Mutations in an antibody Fv against a Roadblock/LAMTOR2 domain protein

The target is a Roadblock/LAMTOR2 domain-containing protein from Betaproteobacteria.

Target sequence, whose residues carry no prefix: MTASRIAHSLQEMLDSTPGVTGCALVDGSSGLVWHRCGQETDNGEPLWEAAVDYWRLHGRLQHHFSSLGDLGAAVMYHRDGILAILPCLREPDLLVVCRADHQAVDWRLWQRRIAALAQDVRSML

Starting Fv, with heavy (H:) and light (L:) chains each numbered sequentially: VH: EVQLVESGGGLVKPGGSLKLSCAASGFTFDSSWLSWVRQSPEKRLEWVAEVNAGTGKKYYPDTLTGRFTISRDNAKNTLYLEMTSLRSEDTAMYYCASLPRKLEYWGQGTLVTVSA VL: DIVMTQSPSSLAVSVGEKVTMSCRSSQSLSYVGNKYNVVAWFQQKPGQSPKMLIYWASKRASGVPDRFTGSGSGTDFTLTISSVQAEDLAVYYCKQFLHDTTFGGGTKLEIK

All structures and changes in binding described here are computed, and none is measured.

1. The variant changes L to I at position H:99, which grazes M1 and S123, and K to E at H:102, which rests against L125. Predicted affinity is about level with the start, which remains the reference. H:I99 keeps the faint contacts and H:E102 only brushes L125, so the positive charge there seems dispensable.

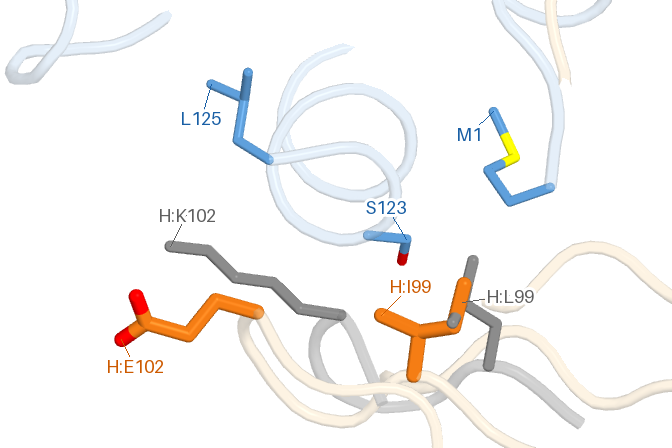
L to I at H:99 and K to E at H:102, with old side chains gray, new ones orange and target M1, S123 and L125 blue. These views use one predicted model apiece and draw its polar contacts as dashes; only those that persist from model to model count as bonds in the text.

2. V to I at L:32 accompanies Y to M at L:36. The valine lies against L32 and W34, the tyrosine against W34 and L125. The predicted effect is neutral, and neither is kept. L:I32 makes only light contact and L:M36 disengages. Hydrogen bonds gained by H:E50 to T2 and by the H:53 and H:54 backbone to D120 may offset these losses and that of the H:W33 bond to D120.

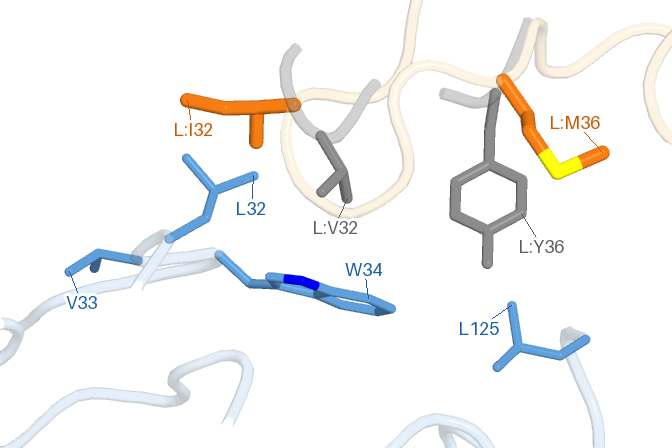
V to I at L:32 and Y to M at L:36, beside L32, V33, W34 and L125.

3. E to Y at H:50 replaces a residue that salt-bridges R5 and hydrogen-bonds to the M1 backbone, while Y to F at L:36 alters the ring against W34 and L125. The calculation strongly disfavors the pair and finds no reliable binding arrangement. Since L:36 tolerated a greater change in variant 2, exchanging the acid for a bulky ring is the likelier cause.

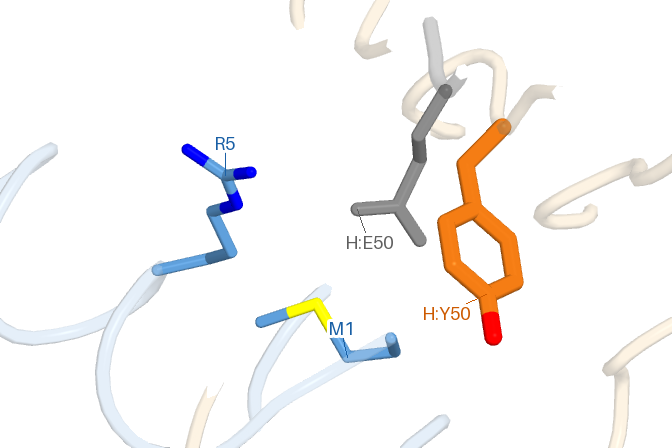
E to Y at H:50, with M1 and R5.

4. The mutations are R to Q at H:101, which has no lasting target contact, and H to S at L:99, which skims T2 and S4. Predicted affinity increases, and this becomes the reference. Contacts at both positions are unchanged and do not explain the gain.

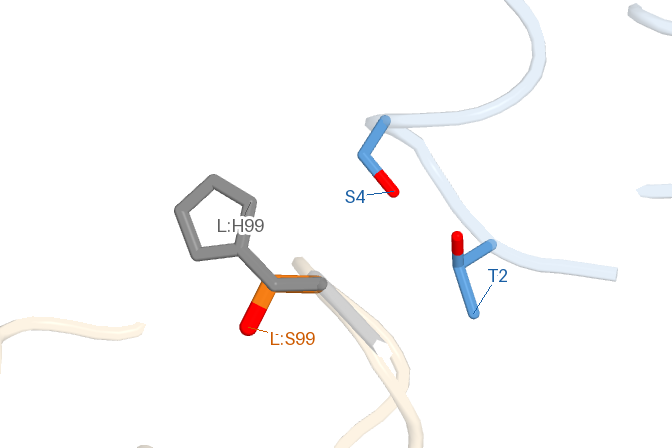
H to S at L:99, near T2 and S4.

5. Y to G at L:31 removes a ring that meets A3, W34, H35 and M124 and hydrogen-bonds to H35. K to L at L:35 removes a charge at the edge of D27. By the model, this variant is far less likely to bind, and it is dropped. No dependable complex emerges. Glycine cannot fill the tyrosine's space, a plausible cause, though the lysine may matter too.

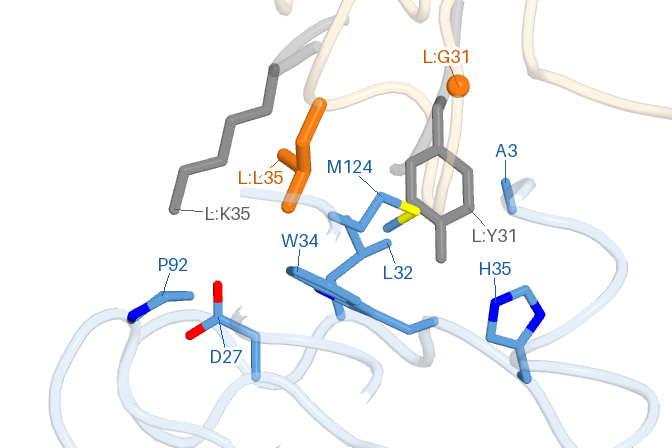
Y to G at L:31 and K to L at L:35, with target residues including A3, D27, W34, H35 and M124.

6. This variant combines L to Q at H:99, just touching S123; K to E at L:35, near D27; and F to H at L:97, whose backbone bonds to A3. The predicted effect is strongly negative, so the reference stands. H:Q99 gains hydrogen bonds to S123 and L:H97 one to the M124 backbone, while L:E35 loses contact. Repulsion from D27 or the cost of burying polar groups could outweigh the new bonds.

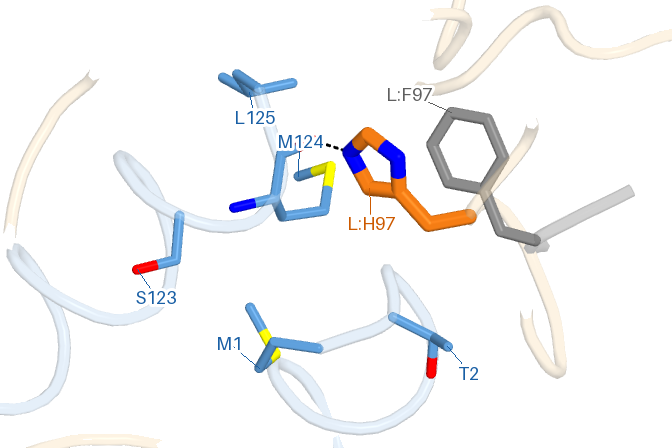
F to H at L:97, among M1, T2, S123, M124 and L125.

7. L to Q at L:98 changes a residue that bonds to S4 backbone to backbone. Predicted affinity holds steady, and the leucine stays. Glutamine preserves the bond, as expected of an interaction that needs no particular side chain.

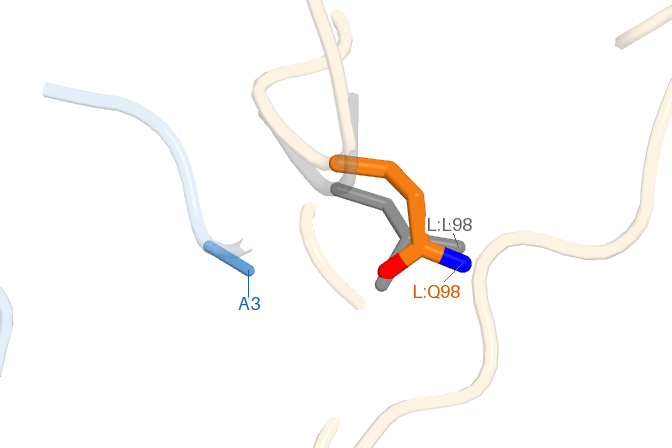
L to Q at L:98, next to A3.

8. S to H at L:99 restores the original residue where serine skims T2 and S4. The calculation shows no real preference, and serine is retained. Histidine makes the same faint contacts. The gain in variant 4 therefore probably owes more to H:Q101, through some effect other than direct contact.

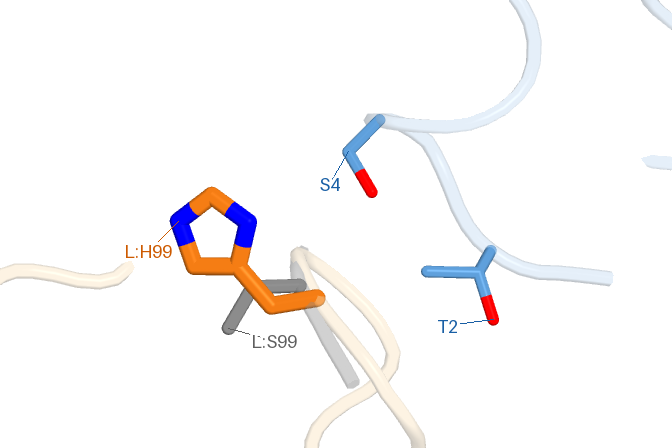
S to H at L:99, near T2 and S4.

9. The light chain takes Y to A at L:31, Y to L at L:36 and S to D at L:99. The tyrosines together cover A3, W34, H35, M124 and L125, and the serine lies near T2 and S4. Predicted affinity decreases sharply, and the variant is set aside. As in variant 5, the model cannot place the Fv with confidence. Both lack L:Y31, which implicates that ring without isolating it.

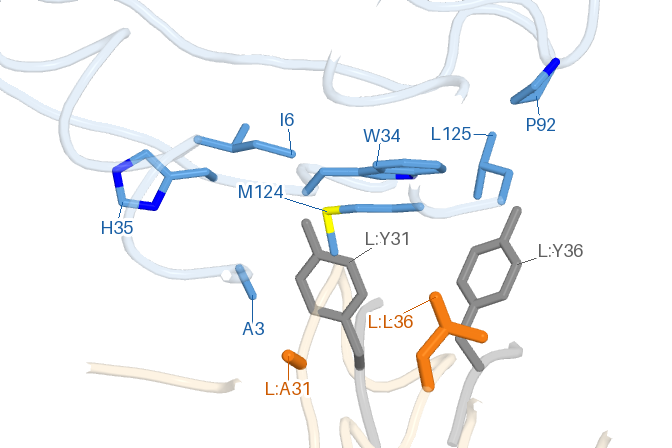
Y to A at L:31 and Y to L at L:36, with target residues including A3, W34, H35, M124 and L125.

10. W to M at H:33 replaces a ring spanning M1, R5 and D120, and Y to M at L:36 again replaces the one on W34 and L125. The pair is disfavored by the calculation and discarded. H:M33 reaches only M1 and L:M36 detaches, while L:G33 and L:W56 gain hydrogen bonds. Given the neutral variant 2, loss of the broad tryptophan surface is the stronger suspect.

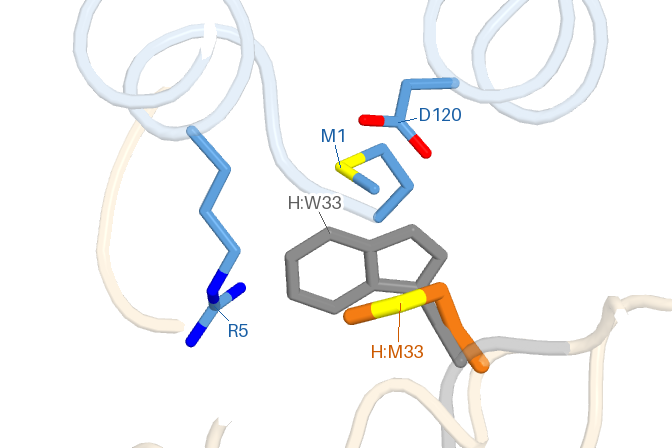
W to M at H:33, facing M1, R5 and D120.

11. The heavy chain takes D to S at H:30, G to A at H:54 and P to Y at H:100, none of which has a persistent target contact. The predicted effect is positive, and all are carried into a new reference. H:A54 meets A116, H:S30 grazes Q119, and H:Y100 stays clear. H:K102 gains a backbone bond with S123, and L:W56 trades packing against M124 for a bond to its backbone. The added methyl group and a shift in CDR-H3 could both contribute.

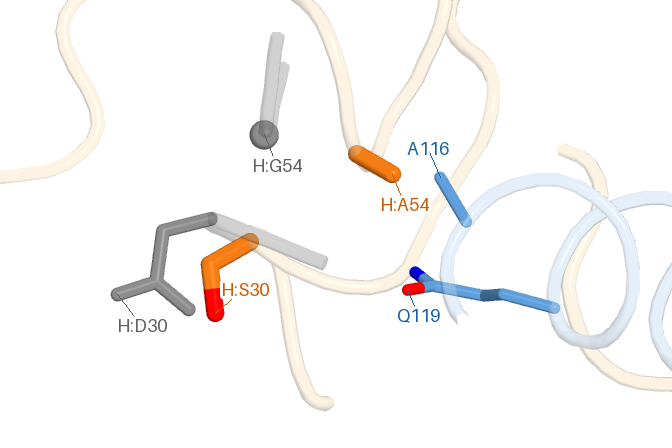
G to A at H:54 and D to S at H:30, near A116 and Q119, with the old binder laid onto the new pose.

12. E to D at H:50 shortens the acid that engages R5 and the M1 backbone. F to L at L:97 replaces a ring against T2 and M124. By the model, binding becomes less likely, and neither is adopted. H:D50 keeps the salt bridge but loses M1, and L:L97 keeps only its backbone bond with A3. Either smaller side chain may lack the necessary reach.

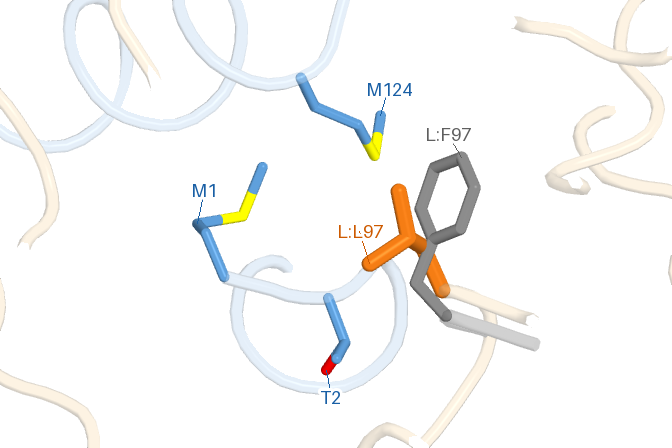
F to L at L:97, with M1, T2 and M124.

13. V to G at L:32 removes the side chain against L32 and W34. The calculation favors this variant, making it the reference. Glycine only brushes those residues, but L:Y31 now reaches L125 and L:K35 forms a salt bridge with D27. Less bulk or greater backbone freedom probably lets CDR-L1 seat these neighbors better.

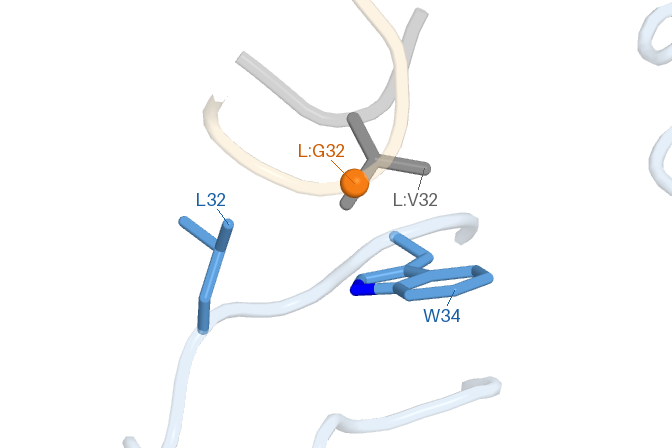
V to G at L:32, beside L32 and W34.

14. S to E at H:31, which is clear of the target, joins L to Q at H:99, against M1 and S123, and F to N at L:97, against T2 and backbone-bonded to A3. Predicted affinity decreases greatly, leaving the reference in place. H:E31 finds no partner, H:Q99 bonds to the M1 backbone, and L:N97 keeps the phenylalanine's partners. H:K102 loses its bond with S123, suggesting that the polar replacements unsettle CDR-H3.

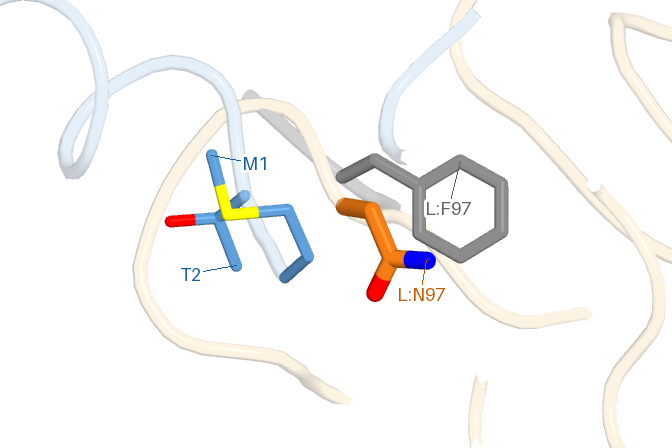
F to N at L:97, near M1 and T2.

15. G to Y at L:32 puts a ring where glycine lightly meets L32 and W34. The variant is heavily disfavored by the calculation, and glycine stays. Tyrosine lies along L32, V33 and W34 and bonds to the L32 backbone, but L:Y31 loses L125. The extra contact apparently comes at the expense of the loop's fit.

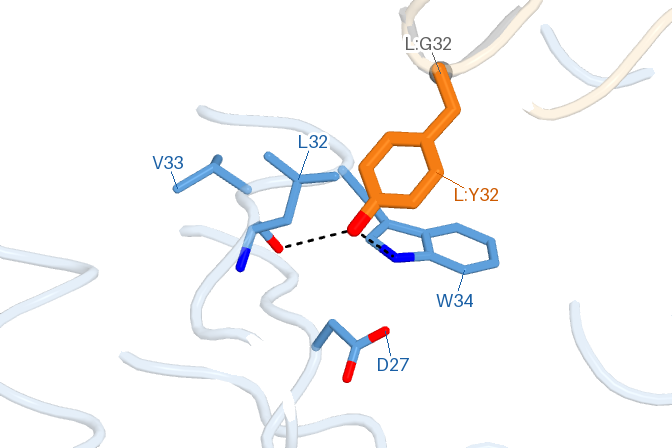
G to Y at L:32, with D27, L32, V33 and W34 and the old binder laid onto the new pose.

16. L to Q is made at both H:99, against M1 and S123, and L:98, backbone-bonded to S4. The predicted effect is negligible, and the leucines remain. H:Q99 bonds to the M1 and S123 backbones, and L:Q98 adds a backbone bond with A3. Glutamine at H:99 alone thus seems unlikely to explain variants 6 and 14.

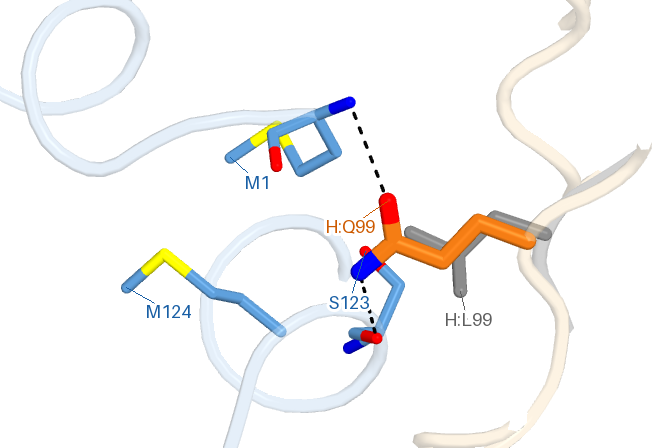
L to Q at H:99, with M1, S123 and M124.

17. A to G at H:53, which has no stable contact, is combined with L to Q at H:99, against M1 and S123, and F to N at L:97, beside T2 and A3. The model rates this variant much less likely to bind, and it is not kept. H:G53 stays uninvolved, and the other contacts repeat variant 14, including the lost bond from H:K102 to S123. Losing L:F97, perhaps in combination with H:Q99, is the probable cause.

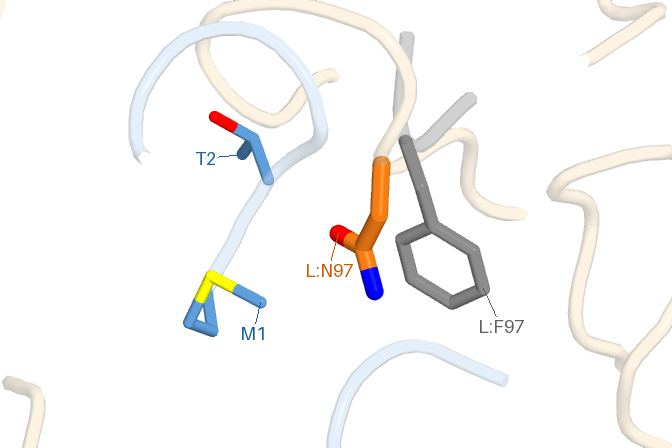
F to N at L:97, beside M1 and T2.

The best design is variant 13, with H:S30, H:A54, H:Y100, H:Q101, L:G32 and L:S99. Its interface is modelled confidently, and it is predicted to bind far better than the start.

Final sequence: VH: EVQLVESGGGLVKPGGSLKLSCAASGFTFSSSWLSWVRQSPEKRLEWVAEVNAATGKKYYPDTLTGRFTISRDNAKNTLYLEMTSLRSEDTAMYYCASLYQKLEYWGQGTLVTVSA VL: DIVMTQSPSSLAVSVGEKVTMSCRSSQSLSYGGNKYNVVAWFQQKPGQSPKMLIYWASKRASGVPDRFTGSGSGTDFTLTISSVQAEDLAVYYCKQFLSDTTFGGGTKLEIK

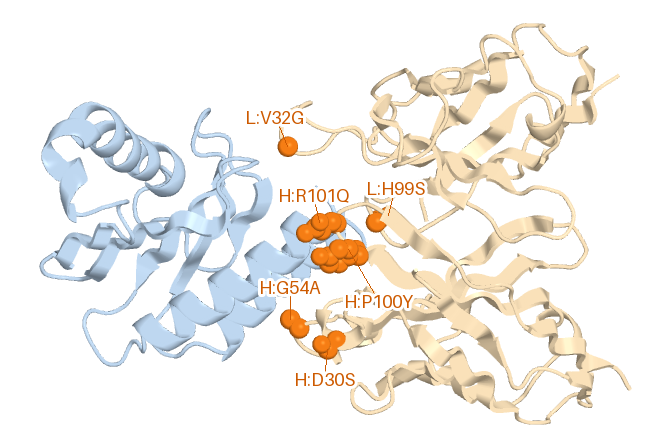
The final complex, with the target pale blue, the binder pale orange and side chains that differ from the start as orange spheres.

At the target's N terminus, the predictions favor a broad aromatic at H:33 across M1, R5 and D120, a full-length glutamate at H:50 for R5 and M1, and phenylalanine at L:97 beside T2. These preferences come from combined mutations, as does that for L:Y31 against W34, H35 and the C terminus. H:Y59 and L:D100 also engage R5, H:N52 bonds to D120 and H:K57 pairs with E12, though none is varied.

The clearest predicted preference is for glycine at L:32, which appears to let L:Y31 reach L125 and L:K35 pair with D27. Alanine at H:54 and glutamine at H:101 belong to favored combinations, while L:98 and L:99 tolerate some change. The calculations argue against a ring at L:32, shrinking L:Y31, replacing L:F97 and, less certainly, placing an acid near D27. Added hydrogen bonds alone are a poor guide to predicted affinity here.